# Shaping a nanobody against riboflavin kinase

The nanobody covered a surface of riboflavin kinase, from the Microgenomates group, where a helix, neighbouring strands and loops mixed nonpolar side chains with charged ones. Every structure and binding outcome here came from computation, not experiment.

Target sequence: MINRWFREKVVKGDGSGKKIGFPTLNLDKQKLEGKIKEGIYACLVRYKKKVYPGVLFYGPRLVKRESHNVLEIYVIDFDKNIYGRKIEYKVKNFIRKVKNFKGTKELREEIAKDVAKTLKLLTNTKV

Starting nanobody: QVQLQESGGGLVQAGGSLRLSCAASGSLSSFTVVGWYRQAPGKQREFVAISIRGTPYYAGSVKGRFTISRDNAKNTVYLQMNSLEPEDTAVYYCNVHRLLDQYWGQGTQVTVSA

Here is the predicted structure of the unmutated complex.
Amino acid sequence: MINRWFREKVVKGDGSGKKIGFPTLNLDKQKLEGKIKEGIYACLVRYKKKVYPGVLFYGPRLVKRESHNVLEIYVIDFDKNIYGRKIEYKVKNFIRKVKNFKGTKELREEIAKDVAKTLKLLTNTKV
Amino acid sequence: QVQLQESGGGLVQAGGSLRLSCAASGSLSSFTVVGWYRQAPGKQREFVAISIRGTPYYAGSVKGRFTISRDNAKNTVYLQMNSLEPEDTAVYYCNVHRLLDQYWGQGTQVTVSA
Repeated sequence: MINRWFREKVVKGDGSGKKIGFPTLNLDKQKLEGKIKEGIYACLVRYKKKVYPGVLFYGPRLVKRESHNVLEIYVIDFDKNIYGRKIEYKVKNFIRKVKNFKGTKELREEIAKDVAKTLKLLTNTKV
Repeated sequence: QVQLQESGGGLVQAGGSLRLSCAASGSLSSFTVVGWYRQAPGKQREFVAISIRGTPYYAGSVKGRFTISRDNAKNTVYLQMNSLEPEDTAVYYCNVHRLLDQYWGQGTQVTVSA
């Protein structure tokens, strides 16, 4: 479907991912809108010639009762503040639909499962 | 390159305990994600436990019974398995991850008899 790298500037988010231990990069969704269904995806992220595995969220933030779609990526093994910098990402496997959760504990556990599945799916990936 | 070797598997009766070890041939300090997976006969390899920057997460079927830990001085990852059930019977694999580099052990058999 979309076997290509997208280049996007990291924009300011509300910091909610950091509060639960999974800081995310917030990205403009325009180039991706209409090209994939809402959901959680395995992805690759490229920054300064390094490639990282990532967990991509495209959809409404149901736990925040929002209806508009956002594009966020939790970049595994990445802890730099790069607000205003550009990254590249490539969408890989669909993992699951967007879910709502009763609390932050359940949300953290589900994201950790998404991380585990992402890492298994991207085993031996070459870029 | 890092090589991983699991040990500590074996035959145990239901309700028993085992401690799996995963010895690395090099430093584990640069790996932010370490984990344990298992594969029962005829099934796909499934997530058991993962530690992300030192915070552990578990599959629902093992939560409260299993504990992942690591000792960077000994370059070893552990899985403490308590209150074992026959459904825990599987080959257990350790895994460490740094960027897109992943390393897997060859596995250790755990068999839980009724």

Residues were numbered sequentially along each chain, not by an antibody scheme. Of the three binding loops, CDR1 initially met target Asp77 and Leu119, CDR2 lay against Phe22 and the helix around Ala112, and CDR3 covered Val51 to Pro53. Each round modified the template, meaning the best design so far.

## Round 1

Thr55→Val and His97→Asn gave an expected stronger binder, which became the template. Binder position 55 made no steady contact before or after. In CDR3, the smaller Asn97 kept histidine's contact with target Leu119 but lost Pro53, while binder Leu99 gained target Lys50. These changes did not clearly explain the improvement.

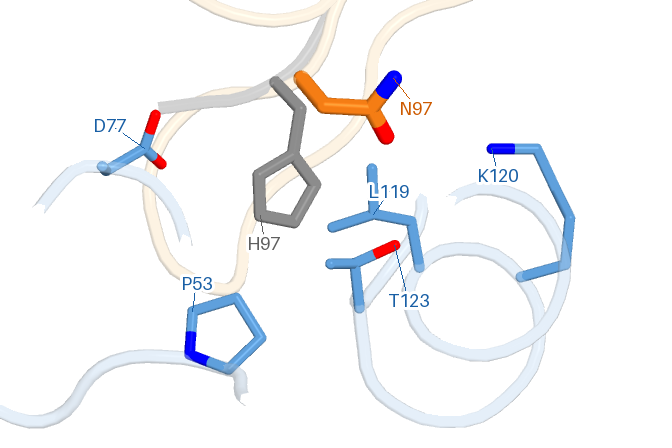
His97→Asn, with the old side chain gray, the new one orange, and target residues including Pro53 and Leu119 blue. Only one of the repeated predictions is pictured each time, with dashes for its possible hydrogen bonds; some don't hold up in repeat predictions, and the text doesn't count them.

## Round 2

With Arg53→Tyr, Leu99→Pro and Leu100→Glu, the design was far less likely to bind, by the model, and could not be placed reliably. Binder Arg53 had only grazed the target, whereas the CDR3 leucines had covered target Leu44 and Lys50 to Pro53. Proline may have disrupted the backbone hydrogen bond to target Asp77, and glutamate probably suited the nonpolar patch poorly.

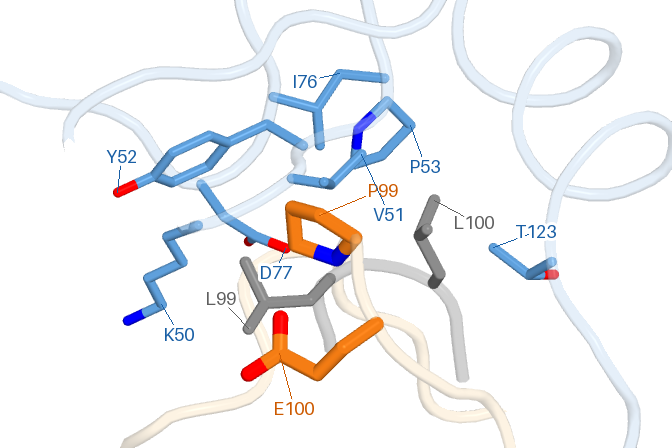
Leu99→Pro and Leu100→Glu laid onto the template's pose, near target Val51, Tyr52 and Asp77.

## Round 3

Ile50→Arg and Tyr103→Arg were expected to make a much weaker binder. No dependable pose emerged. In the template, Ile50 of CDR2 had rested on target Ala116, and Tyr103 of CDR3 on target Lys126. Crowding at the alanine or charge repulsion at the lysine could have been responsible.

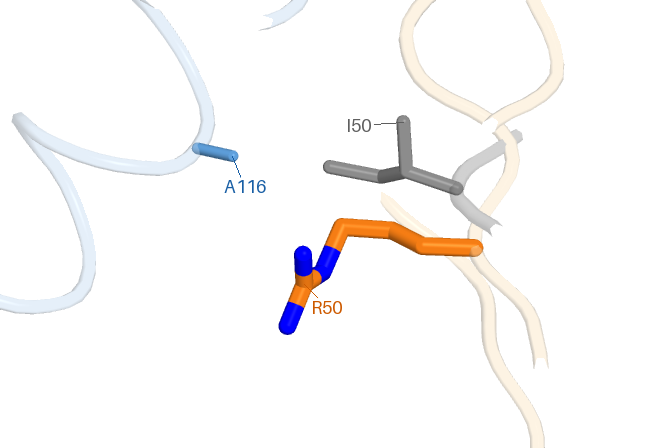
Ile50→Arg beside target Ala116.

## Round 4

Leu100→His and Gln102→Asp left the nanobody far less likely to bind, by the model, and its position uncertain. Binder Leu100 had touched target Leu44, Val51 and Pro53, while binder Gln102 had hydrogen-bonded to Thr123 and, through its backbone, to Asn124 and Lys126. A polar ring and a shorter, charged side chain may have unsettled these CDR3 contacts.

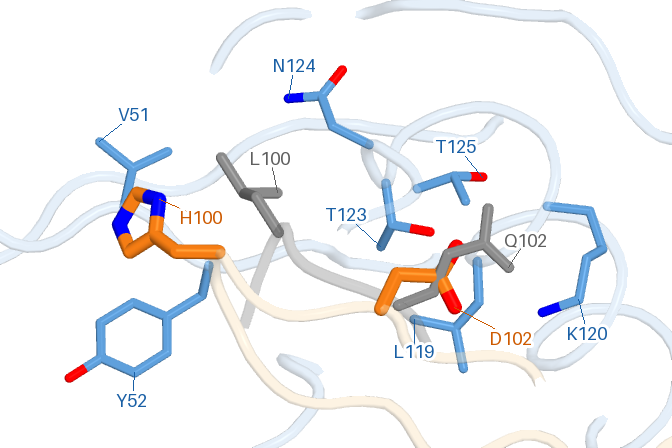
Gln102→Asp and Leu100→His superimposed on the template's pose, with target Val51, Thr123 and Asn124.

## Round 5

A much weaker binder was also expected from Arg98→Lys with Leu100→Glu. Either residue at binder position 98 merely brushed target Asp77. Glu100 touched target Val51 and hydrogen-bonded to its backbone, but lost Leu44, Pro53 and Asn124; binder Tyr57 also left target Phe22. The new hydrogen bonds apparently could not replace the nonpolar packing.

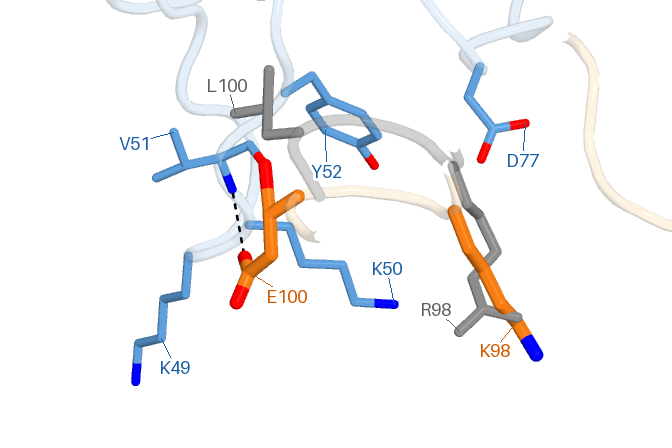
Leu100→Glu and Arg98→Lys near target Val51 and Asp77, with the old binder laid onto the new pose.

## Round 6

Tyr57→Trp and Leu99→Met made binding less likely, by the model. Met99 preserved leucine's contacts. In CDR2, the bulkier Trp57 kept target Ala112 but traded Phe22, Arg108 and Glu109 for Lys113, and binder Ile50 lost target Ala116. These losses perhaps outweighed gains by binder Thr32 and Arg53.

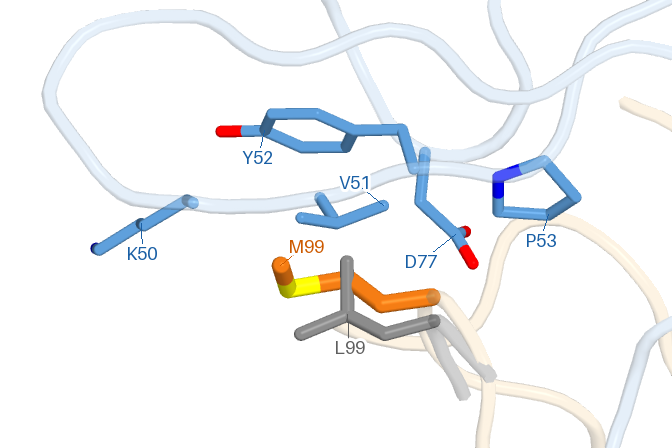
Leu99→Met beside target Lys50, Tyr52 and Asp77.

## Round 7

Tyr57→Leu, Asn97→Lys and Leu99→Ala produced an expected weaker binder. The pose shifted: Leu57 lost target Phe22, Arg108 and Glu109, and the short Ala99 lost Lys50 and Tyr52, although Lys97 retained Leu119. The salt bridge from binder Lys63 to target Glu109 also disappeared. No single substitution could be blamed.

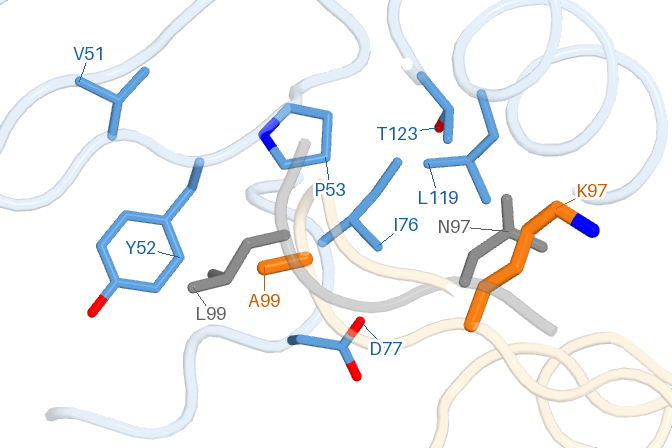
Leu99→Ala and Asn97→Lys with target Tyr52, Asp77 and Leu119.

## Round 8

After Val33→Thr, Leu99→Glu and Gln102→Glu, the model rated binding far less likely and found no convincing arrangement. Binder Val33 had leaned on target Leu119, and Gln102 had hydrogen-bonded to target Thr123. Because the backbone of binder Leu99 had bonded to target Asp77, glutamate there may have brought two negative charges together.

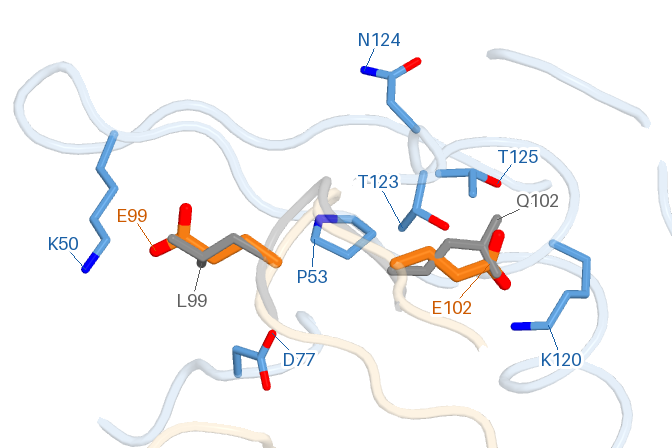
Leu99→Glu and Gln102→Glu overlaid on the template's pose, near target Lys50, Asp77 and Thr123.

## Round 9

Leu99→Ala, Leu100→Tyr and Tyr103→Phe left the design about as likely to bind, by the model. The large Tyr100 kept leucine's packing partners, added target Tyr52, Thr125 and Val127, and hydrogen-bonded to the target backbone. However, Ala99 lost target Lys50, and Phe103 lost target Lys126. Gains and losses may have cancelled, and the template stayed.

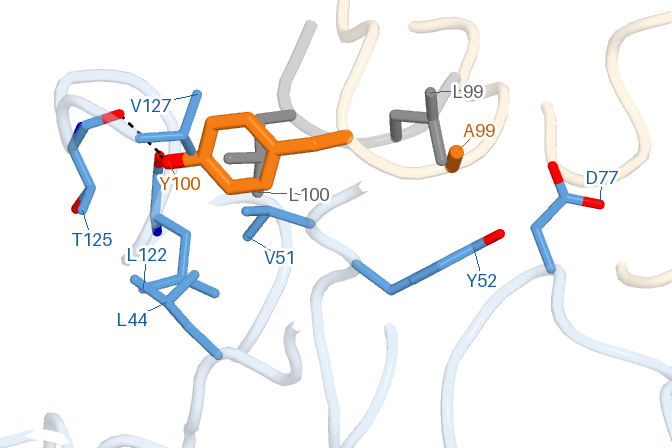
Leu100→Tyr and Leu99→Ala among target Leu44, Tyr52, Thr125 and Val127.

## Round 10

The variant carrying Arg53→Leu, Tyr57→Val and Leu100→Met was expected to bind more weakly. Leu53 reached target Phe22, and Met100 added target Tyr52 and Leu122, but the small Val57 lost Phe22 and Arg108. Extra nonpolar contact seemingly did not compensate for removing the CDR2 tyrosine or arginine.

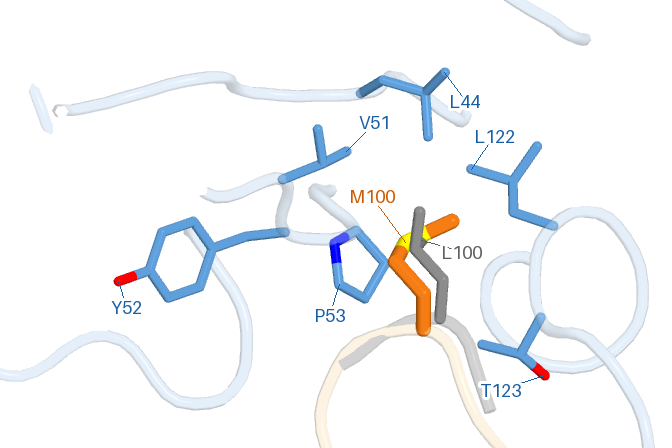
Leu100→Met with target Leu44, Tyr52 and Leu122.

## Round 11

Phe31→Lys and Ile52→Val made the nanobody more likely to bind, by the model, and both were carried forward. In CDR1, Phe31 had lacked a steady partner; Lys31 lay along target Asp77, Phe78 and Asp79, forming a salt bridge with Asp77. Val52 kept isoleucine's contacts, while binder Arg53 settled against target Phe22, Pro23 and Tyr74. Both charge pairing and CDR2 repacking plausibly helped.

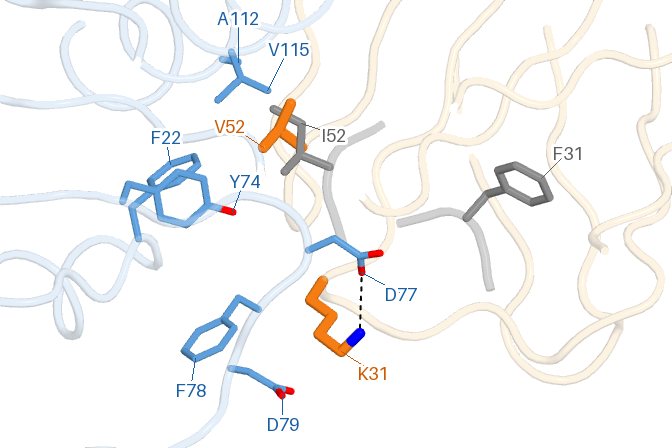
Ile52→Val and Phe31→Lys with target Phe22, Asp77, Asp79 and Ala112.

## Round 12

Ile50→Val and Leu100→Val yielded an expected weaker binder. Val50 scarcely reached target Ala116, and Val100 lost target Leu44 and Pro53 despite gaining Tyr52 and a backbone bond to Asn124. The salt bridge from binder Lys31 also vanished. Valine was perhaps too short at one or both sites.

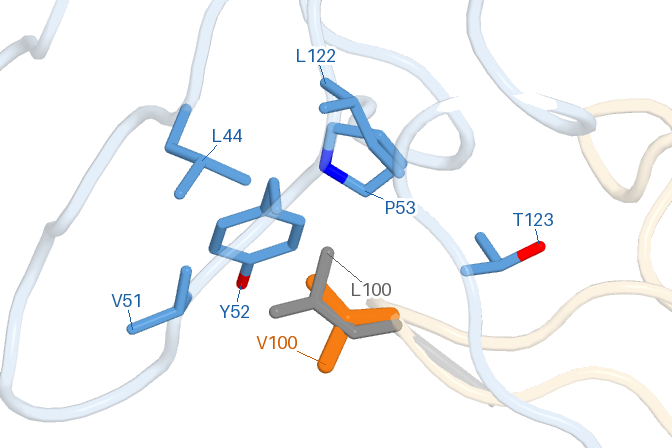
Leu100→Val near target Leu44, Val51 and Pro53.

## Round 13

With Val33→Ile and Arg53→Lys, binding became less likely, by the model. Ile33 still touched target Leu119. Lys53 kept only target Phe22, giving up Pro23, Tyr74 and a hydrogen bond to the Gly21 backbone, while binder Lys31 switched its salt bridge to target Asp79. Arginine's broad, flat tip may have offered more than charge alone.

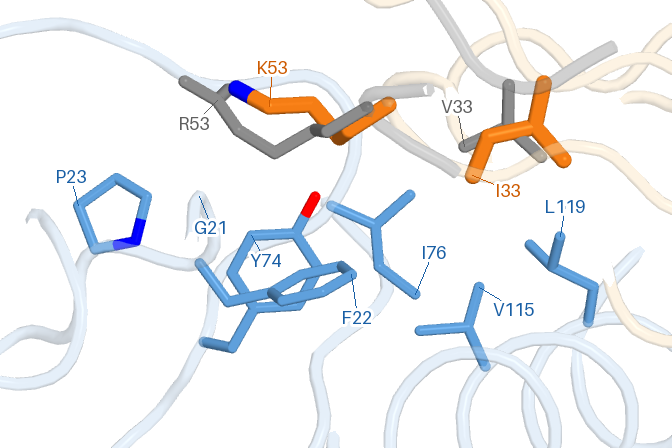
Arg53→Lys and Val33→Ile with target Phe22, Pro23, Tyr74 and Leu119.

## Round 14

Pro56→Gln, Leu99→Arg and Gln102→Leu were expected to give a stronger binder, and all entered the template. Position 56 in CDR2 remained peripheral. Arg99 lay against target Tyr52 and Lys50, despite the latter's like charge, and made a backbone hydrogen bond to Asp77. Leu102 exchanged contact with target Thr123 for backbone bonds to Asn124 and Lys126. Binder Arg53 also bonded to the target's Phe78 backbone, so added hydrogen bonding may have explained the gain.

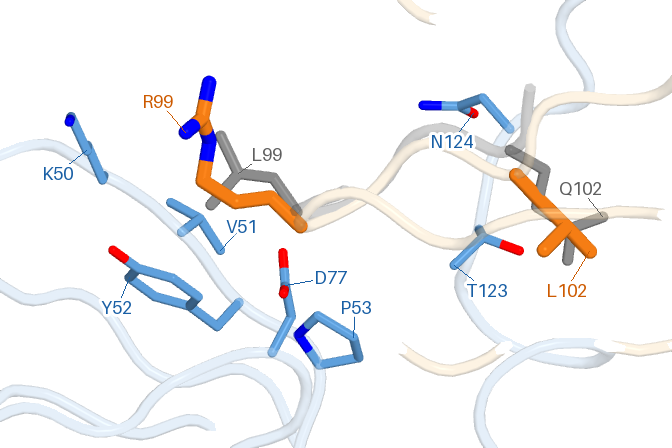
Leu99→Arg and Gln102→Leu beside target Lys50, Tyr52, Asp77 and Asn124.

## Round 15

Gly54→Glu and Val55→Lys made the design less likely to bind, by the model. Glu54 found no steady partner. Binder Val55 had by now nestled among target Phe22, Arg108, Glu109 and Ala112; lysine kept only the first two and placed its positive charge near Arg108. Repulsion and looser CDR2 packing were plausible causes.

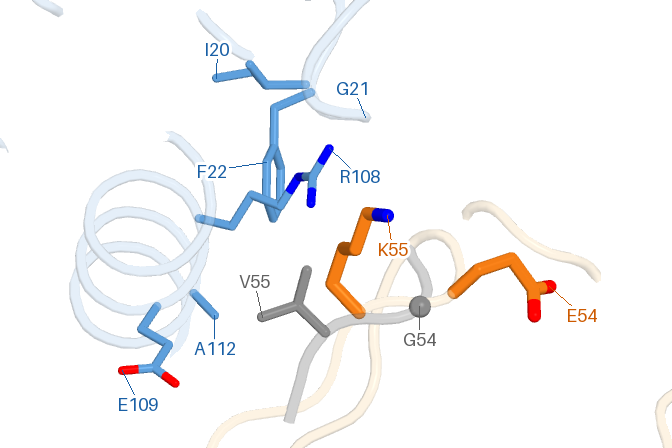
Val55→Lys and Gly54→Glu near target Phe22, Arg108 and Glu109.

## What the target wanted

The best design came from round 14 and was expected to be a far stronger binder than the start, with a confidently modelled interface. It combined Phe31→Lys, Ile52→Val, Thr55→Val, Pro56→Gln, His97→Asn, Leu99→Arg and Gln102→Leu.

Final sequence: QVQLQESGGGLVQAGGSLRLSCAASGSLSSKTVVGWYRQAPGKQREFVAISVRGVQYYAGSVKGRFTISRDNAKNTVYLQMNSLEPEDTAVYYCNVNRRLDLYWGQGTQVTVSA

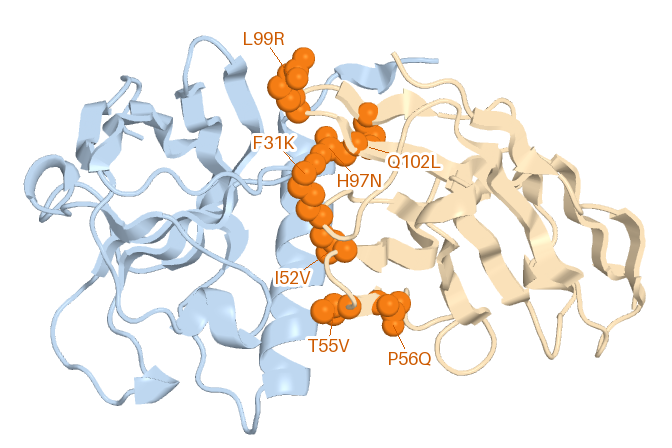
The final complex, with the target pale blue, the binder pale orange and side chains that differ from the start as orange spheres.

Substitutions always came in groups, so individual preferences remained inferences. In CDR1 and CDR2, the predictions favored lysine at 31 beside target Asp77, arginine at 53 against target Phe22, Pro23 and Tyr74, and compact nonpolar side chains along the helix: binder Val33, Ile50, Val52 and Val55.

In CDR3, they favored a long side chain at 99 across target Lys50 and Tyr52, leucine or possibly tyrosine at 100 over target Val51 and Pro53, and backbone pairing from binder positions 100 and 102 to target Asn124 and Lys126.

They disfavored designs that replaced binder Tyr57 or Ile50, or put lysine at 55 near target Arg108. Every variant with an acidic residue at binder position 99, 100 or 102 was predicted to bind far more weakly.